Replacing residues in an antibody against a PIN domain protein

The target is a PIN domain-containing protein from Ignavibacteria, or possibly one domain of it. Its site spans helices and neighbouring loops, mixing many acidic side chains with hydrophobic patches and a few basic residues. The binder is an antibody Fv with VH and VL chains, each numbered sequentially. Nothing here comes from a binding experiment: all structures and outcomes are predicted.

Target sequence: MGYLLDSNIIIYASKVENEYVREFIKLNSPFVSFVSVIEVMGFNFPKIEEKEFLEDFFQSAIIHLITNETIKKAVLLKQNKKIALGDSIIAATAIENNLTLVTHNTKDFNWIENLSILDPIKEQ

Starting design: VH: EVKLEESGGGLVQAGGSMKLSCVASGFTFSDYLMNWVRQSPEKGLEWVAEIFSKRYNYATHYAESVKGRFSISRDDSRSTVYLQMNNLRAEDTGIYYCTRPEGFFRDRDVYWGQGTSVTVSS VL: DIVLTQSPASLAVSPGQRATISCRPSESSRYGRIISINWFQQKPGQPPKLLIYATSRLASGVPARFTGSGSGTDFSLNIHPMEEDDIAMYFCQQSSLYPYTFGGGTKLEIK

Folding the sequences together gives this model.
């Protein structure tokens, strides 16, 4: 079973307190979208250690690039419901590649048919 | 300061059983996954087993060479990880290290105990 | 399993010179993960000590004369300048994919 990470999950993985997210990544070897590279690395990080982690993470991740099918699916999602551009591309990427989308914001995506969703952040 | 101390090794006959322990200190043990790695002159370093934190229901992974014979477990209240080794074979002979794998940031080191020796006689 | 082929098995280097150790994984990626290499140093009677993680990042307290590099299926550890304190066994490791695997080791000696 294959997984695609939402951008927020990747950010969570870079925080010292969130070892459980890094364990999820180690357990499942997830894919990422090019959108996440931009969204995550586009911020100005105050802690060099977080930036270095994220650089290493993306260097070690297979990154799905946009295709004509990604565009087509993302357009359909945006026509169907109000959804942010990045989210539409990430969801389209997951559907196109038959991947389970890993996200904590399940409400943003759970309306999408043919999209499997997993929330790796379990209540404690 | 992170500290890992293995115990329980020794001499055992082929087909026998042995349980190793590793007591951890210097970090919040319950938040981290833990590994066993062994070393022999012939095979070098071999990863043996891994156990995840409680958040992942203590999920386990094993090297193919030990599946069905070895069982990794942990007791978070005692900050201790265990390796139950059954049906031991000569090729299981080696030094067994308890490790905390790669952390985050400056704690990206892999921490190793000093090892406990296991000798399986035929 | 990802096999790590380490070469040479033994290497003798004069002090002040360059030592180069190669590590070649059998695959460059699997699932969503691209292989990265850790390097360990082990002196007699001691457990291994991490030198390099994430292919090229220096572990805490490790001298800058240790350099890791590579990508795909070709990775290397360089030691320059070689010092007597560097006499040890060196192992590469991948912990990206199960099962985690180590190279066979390289014995580094003074020439």
């Amino acid at each position: 079973m294959g997984y695609l990470l939402d951008s927020n999950i990747i950010i969570y993985a870079s925080k010292v307190e969130n070892e459980y997210v890094r364990e999820f990544i180690k357990l499942n070897s997830p894919f990422v979208s090019f959108v996440s590279v931009i969204e995550v690395m586009g911020f100005n990080f105050p802690k060099i250690e977080e930036k270095e982690f994220l650089e290493d993470f993306f260097q070690s991740a297979i990154i799905h690039l946009i295709t004509n099918e990604t565009i087509k699916k993302a357009v359909l999602l945006k026509q169907n419901k109000k959804i942010a551009l990045g989210d539409s591309i990430i969801a389209a990427t997951a559907i196109e590649n038959n991947l389970t989308l890993v996200t904590h914001n399940t409400k943003d995506f759970n309306w999408i048919e043919n999209l499997s969703i997993l929330d790796p952040i379990k209540e404690q | 300061e992170v500290k890992l101390e293995e115990s329980g090794g020794g001499l055992v006959q082929a087909g026998g059983s042995m349980k190793l322990s590793c007591v951890a200190s210097g970090f919040t043990f319950s938040d981290y996954l833990m590994n066993w790695v062994r070393q022999s002159p012939e095979k070098g370093l071999e990863w043996v087993a891994e156990i995840f934190s409680k958040r992942y229901n203590y999920a386990t992974h094993y090297a193919e060479s030990v599946k069905g014979r070895f069982s990794i477990s942990r007791d978070d209240s005692r900050s201790t990880v265990y390796l139950q080794m059954n049906n031991l074979r000569a090729e299981d002979t080696g030094i067994y290290y308890c490790t905390r794998p790669e952390g985050f940031f400056r704690d990206r080191d892999v921490y190793w105990g000093q090892g406990t020796s296991v000798t399986v006689s035929s | 399993d990802i096999v790590l082929t380490q070469s040479p098995a033994s290497l003798a280097v004069s002090p002040g010179q360059r030592a180069t150790i190669s590590c070649r994984p059998s695959e460059s990626s699997r699932y969503g993960r691209i292989i990265s290499i850790n390097w360990f140093q082990q002196k007699p009677g001691q457990p291994p000590k991490l030198l390099i993680y994430a292919t090229s990042r220096l572990a805490s307290g490790v001298p800058a004369r240790f350099t890791g590099s590579g990508s795909g299926t070709d990775f290397s550890l360089n030691i320059h300048p070689m010092e007597e304190d560097d006499i040890a066994m060196y192992f590469c490791q991948q912990s990206s994919l199960y099962p985690y695997t180590f190279g066979g080791g390289t014995k580094l000696e003074i020439k």

Each trial modifies the incumbent, the best design so far, and is compared with it.

1. VH leucine 33 to isoleucine, in CDR-H1, is paired with VH tyrosine 56 to arginine, in CDR-H2, and the variant is predicted to bind far worse. Leu33 lies against target Lys26 and hydrogen-bonds through its backbone to Glu23. Tyr56 touches target Tyr20, Glu23 and Phe24 and hydrogen-bonds to the Tyr20 backbone. The variant has no reliable pose, and neither replacement can be blamed alone.

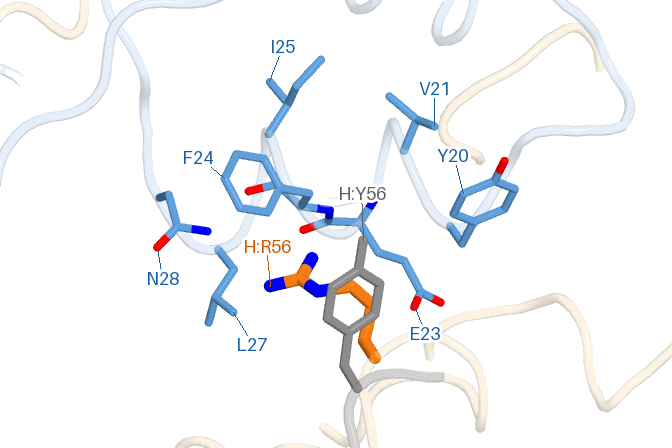
VH tyrosine 56 (gray) to arginine (orange), overlaid on the earlier pose, with target residues including Tyr20, Glu23 and Phe24 in blue. These views use one predicted model apiece and draw its polar contacts as dashes; the description keeps to bonds found in a majority of the models.

2. With VH serine 53 to lysine in CDR-H2 and VL arginine 57 to aspartate in CDR-L2, the modelled variant performs far worse than the incumbent. Ser53 hydrogen-bonds to target Glu23, while Arg57 forms salt bridges with target Glu52, Glu55 and Asp56. The new contacts are uncertain. Aspartate plausibly repels that acidic cluster, though the long lysine could also do harm.

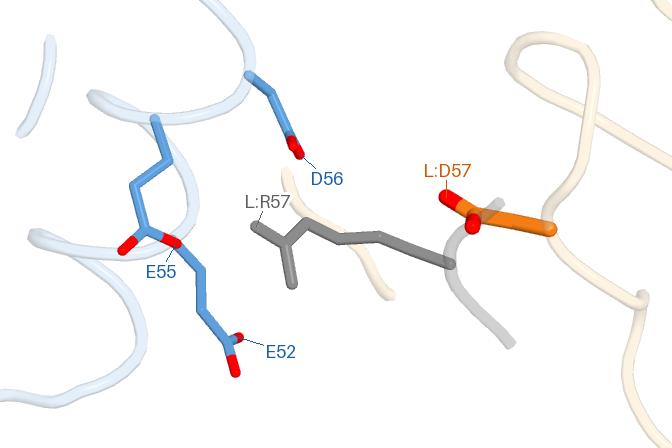
VL arginine 57 to aspartate, with target Glu52, Glu55 and Asp56.

3. VL isoleucine 34 to serine, in CDR-L1, reduces predicted target engagement. Ile34 shares a backbone hydrogen bond with target Ser60 and rests against Ser60, Ala61 and Ile62. Serine could keep the bond but is probably too short for the packing, although the variant cannot be placed reliably.

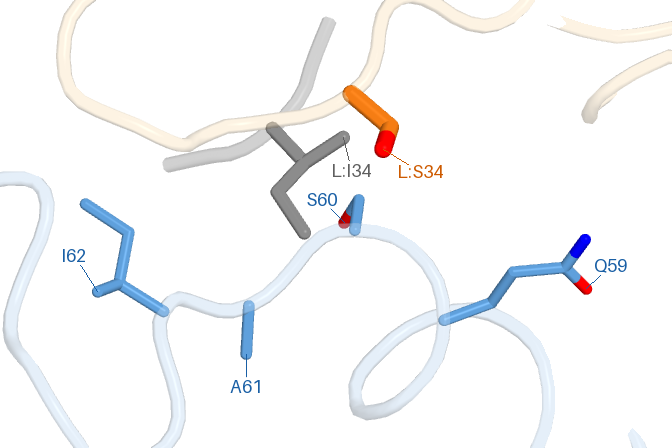
VL isoleucine 34 to serine, with target Ser60, Ala61 and Ile62.

4. The sequence containing VH arginine 55 to proline, in CDR-H2, is expected to bind much more loosely. Arg55 contacts target Tyr20 and Gln124. No dependable pose emerges, but proline removes that reach and restricts the backbone, which may distort the loop.

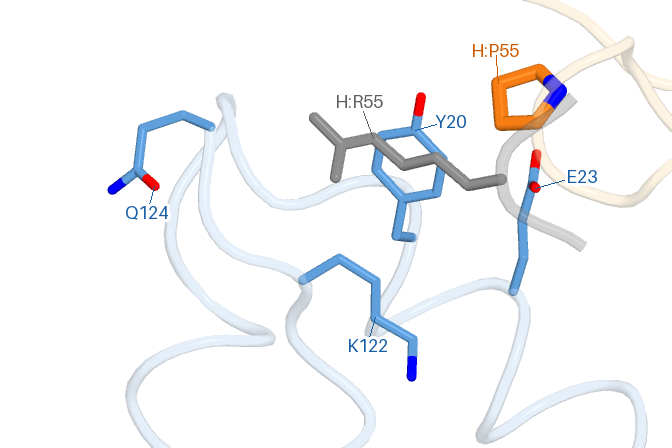
VH arginine 55 to proline, with target Tyr20, Glu23 and Gln124.

5. In silico, VL arginine 33 to phenylalanine, in CDR-L1, should lower affinity sharply. Arg33 leans on target Ser60, and where the phenylalanine would settle is unclear. A rigid ring may fit poorly where a flexible, charged chain sits.

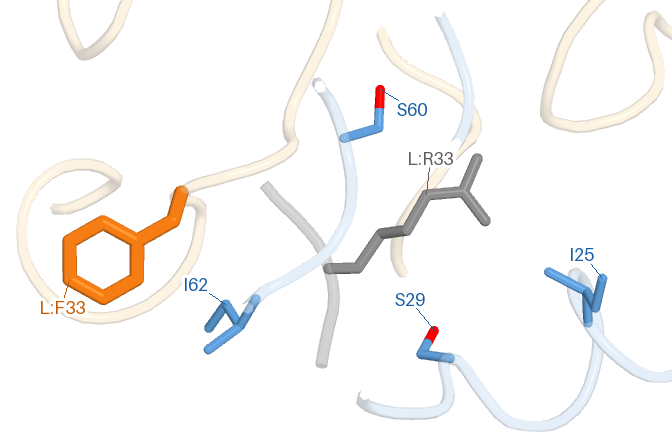
VL arginine 33 to phenylalanine, overlaid on the earlier pose, with target Ile25, Ser29, Ser60 and Ile62.

6. With VH leucine 33 to proline, predicted affinity falls steeply. This CDR-H1 residue meets target Lys26 and makes a backbone hydrogen bond to Glu23. Proline has no amide hydrogen to donate, a likely cost, though the complex is too uncertain to confirm it.

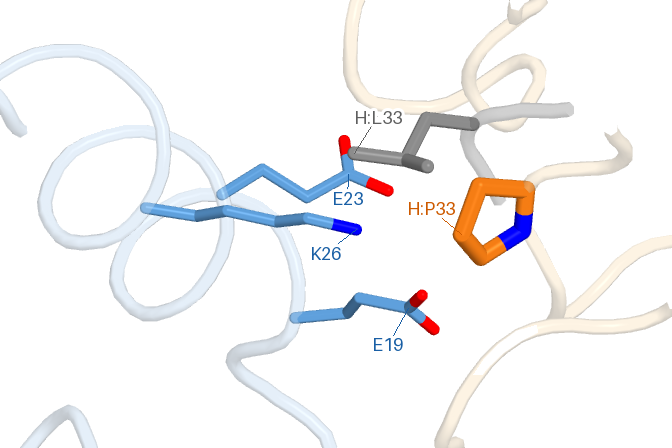
VH leucine 33 to proline, with target Glu19, Glu23 and Lys26.

7. For VL arginine 33 to tyrosine, the computed interface binds far worse. The arginine's contact with target Ser60 gives way to an unresolved arrangement. Tyrosine's hydroxyl offers no rescue, suggesting that both aromatic replacements suffer from ring bulk or the missing charge.

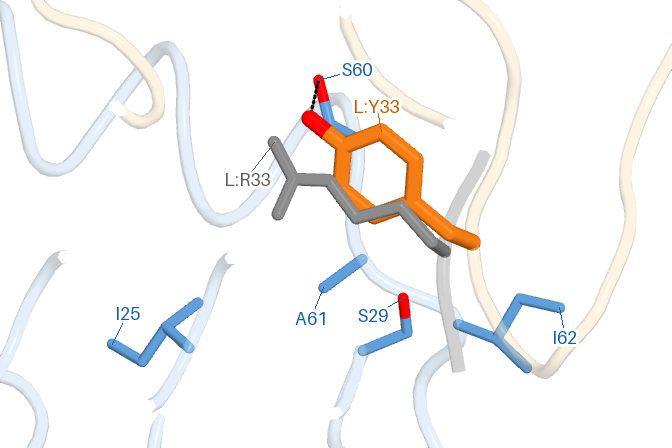
VL arginine 33 to tyrosine, with target Ile25, Ser29, Ser60 and Ile62.

8. VL tyrosine 53 to aspartate, in the framework, is predicted to perform far worse than the incumbent. Tyr53 only grazes target Asp56, and the variant lacks a trustworthy pose. Losing so slight a contact explains little, but putting one carboxylate near another may be costly.

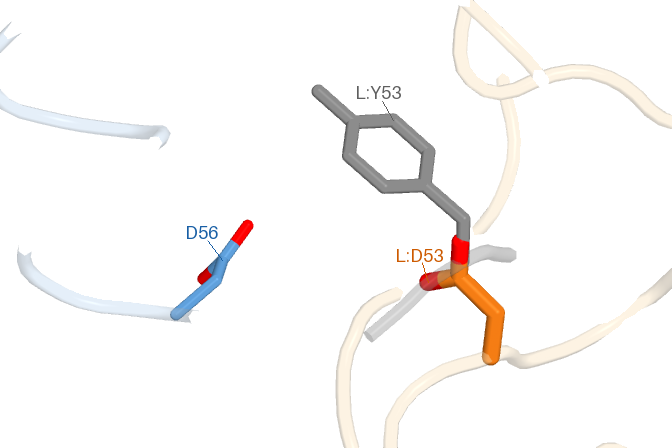
VL tyrosine 53 to aspartate, with target Asp56.

9. VL tyrosine 98 to phenylalanine, in CDR-L3, weakens modelled engagement. Tyr98 just brushes target Lys26, and the replacement removes only a hydroxyl. With no credible placement for the variant, the contacts do not explain the loss. The starting design remains the incumbent.

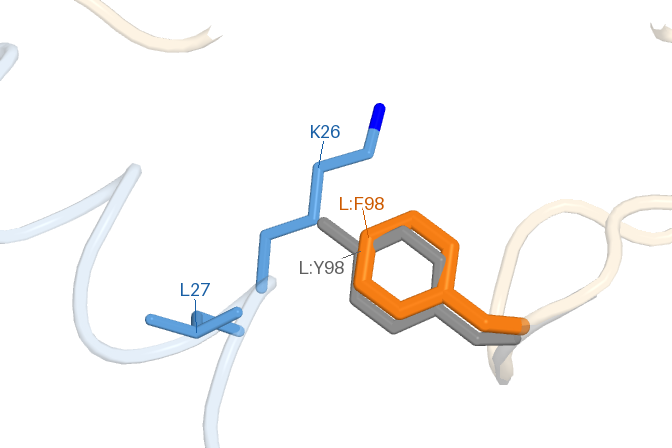
VL tyrosine 98 to phenylalanine, with target Lys26 and Leu27.

10. The sequence combining VH phenylalanine 105 to proline, in CDR-H3, with VL isoleucine 34 to lysine, in CDR-L1, is predicted to bind more tightly. Phe105 covers target Ser14, Lys15, Val16, Glu49 and Glu50, whereas proline touches only Glu49. Lys34 keeps the backbone bond to target Ser60 and the packing on Ser60 and Ile62, perhaps because it has the hydrocarbon length that serine lacks. Nearby, VL Tyr31 reaches target Ser29 and VL Arg33 hydrogen-bonds to the backbone of target Phe57, while VH Phe52 leaves target Leu27. The gain may reflect this wider resettling and cannot be assigned to either replacement. Both carry forward.

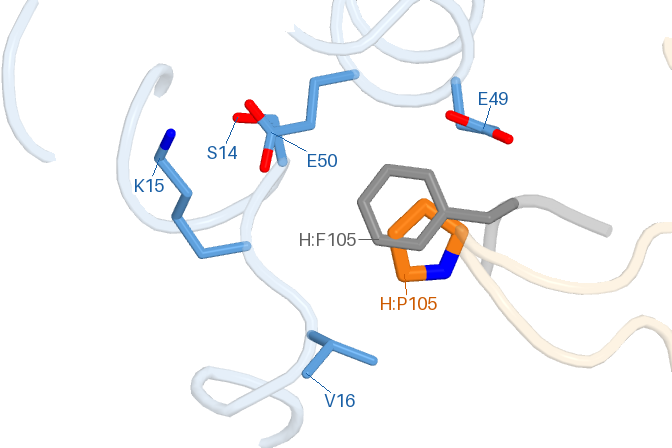
VH phenylalanine 105 to proline, with target Ser14, Val16 and Glu49.

11. By computation, VH phenylalanine 52 to tyrosine, in CDR-H2, should raise affinity. The ring, which now lies against target Glu19 and Glu23, keeps those contacts, and the tyrosine adds a hydrogen bond to Lys26. A hydroxyl plausibly suits such charged surroundings. VH Pro105 and Arg106 also gain contacts with target Ser14 and Val16 respectively, while VL Arg33 leaves target Ser60. This variant becomes the incumbent.

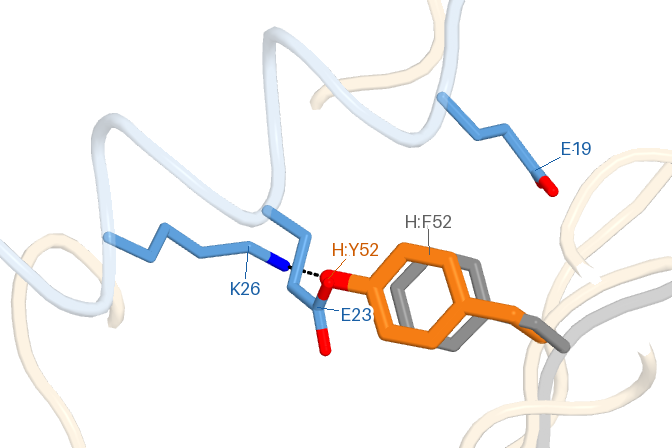
VH phenylalanine 52 to tyrosine, with target Glu19, Glu23 and Lys26.

12. With VH phenylalanine 104 to leucine, in CDR-H3, expected affinity decreases greatly. Phe104 rests on target Val16, and the leucine variant has no well-defined pose. Both side chains are hydrophobic, so the ring's size or flat shape may matter.

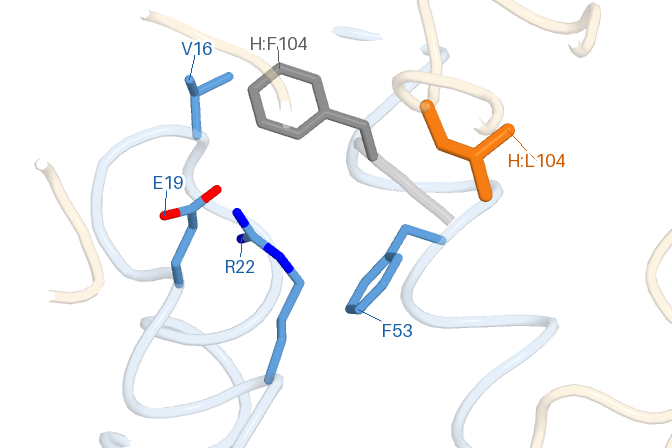
VH phenylalanine 104 to leucine, overlaid on the earlier pose, with target Val16, Arg22 and Phe53.

13. For VH arginine 106 to tyrosine, also in CDR-H3, the modelled interface binds far worse. Arg106 touches target Val16, but the tyrosine's partners cannot be established. That contact hardly explains so large a loss, though a positive charge may help on this generally acidic surface.

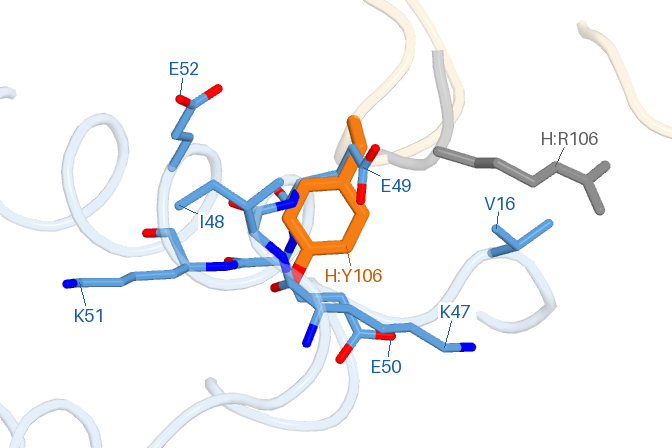
VH arginine 106 to tyrosine, overlaid on the earlier pose, with target Val16, Lys47, Glu49 and Glu50.

14. VH proline 105 to serine performs far worse than the incumbent in the predictions. Pro105 by now nestles against target Ser14, Arg22 and Phe53, whereas serine reaches only Glu49. Some starting contacts return, including the bond from VH Leu33 to target Glu23. Meanwhile VH His61 loses its hydrogen bond to Glu23, and VH Tyr52 and Arg55 leave target Glu19 and Glu17 respectively. Proline's rigid ring may therefore help seat the whole VH domain, and it stays.

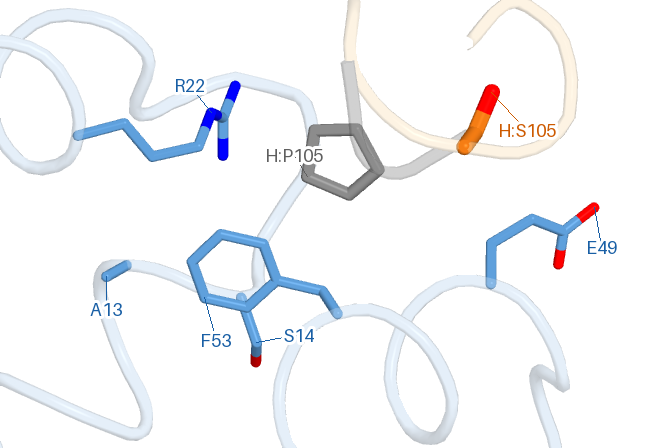
VH proline 105 to serine, with target Ser14, Arg22, Glu49 and Phe53.

15. The sequence containing VH tyrosine 56 to valine, in CDR-H2, is expected to bind more tightly. Valine gives up the tyrosine's current hydrogen bond to target Glu23, but still touches Tyr20 and Glu23 and adds Glu19. Neighbouring VH Arg55 gains a salt bridge to target Glu19, while VH His61 loses its packing against Glu23. A compact side chain may let the loop settle closer, as the long arginine of trial 1 might not, although that trial had a second replacement and a different incumbent. Valine is kept.

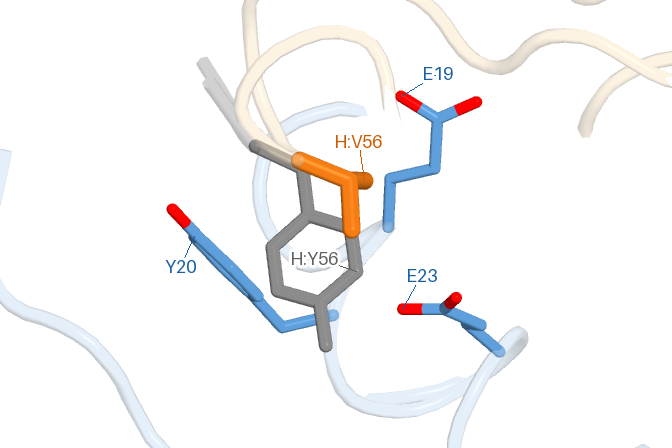
VH tyrosine 56 to valine, with target Glu19, Tyr20 and Glu23.

The best design overall comes from trial 15 and carries VH Tyr52, Val56 and Pro105 with VL Lys34. It is predicted to bind far better than the start, and its interface is modelled with confidence.

Final design: VH: EVKLEESGGGLVQAGGSMKLSCVASGFTFSDYLMNWVRQSPEKGLEWVAEIYSKRVNYATHYAESVKGRFSISRDDSRSTVYLQMNNLRAEDTGIYYCTRPEGFPRDRDVYWGQGTSVTVSS VL: DIVLTQSPASLAVSPGQRATISCRPSESSRYGRKISINWFQQKPGQPPKLLIYATSRLASGVPARFTGSGSGTDFSLNIHPMEEDDIAMYFCQQSSLYPYTFGGGTKLEIK

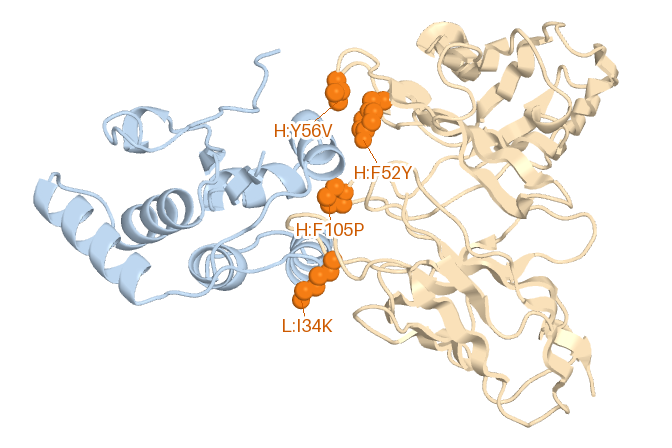
The final complex, with the target pale blue, the binder pale orange and side chains that differ from the start as orange spheres.

Against this target, the predictions favor arginines facing the acidic helices: VH Arg55 at target Glu19, VH Arg108 at target Asp56, and VL Arg57 at target Glu55 and Asp56. Around target Glu19 and Glu23, they favor compact valine at VH 56 and tyrosine at VH 52, although the tyrosine's bond to Lys26 is absent from the final model. VH Ser53 and His61 supply the hydrogen bonds there. CDR-H3 does best with aromatic Phe104 and Arg106 on target Val16, and rigid Pro105 against target Ser14, Arg22 and Phe53.

In VL, the favored interface pairs the backbones of Gly32 and Lys34 with the target's backbone, keeps long, flexible side chains at 33 and 34, and sets Tyr98 and Tyr100 against target Lys26. The predictions argue against aromatic rings at VL 33 or VH 106, serine at VL 34 or VH 105, leucine at VH 104, phenylalanine at VL 98, and aspartate near target Asp56. Proline depends on position: it is favored at VH 105 and best avoided at VH 33 and 55.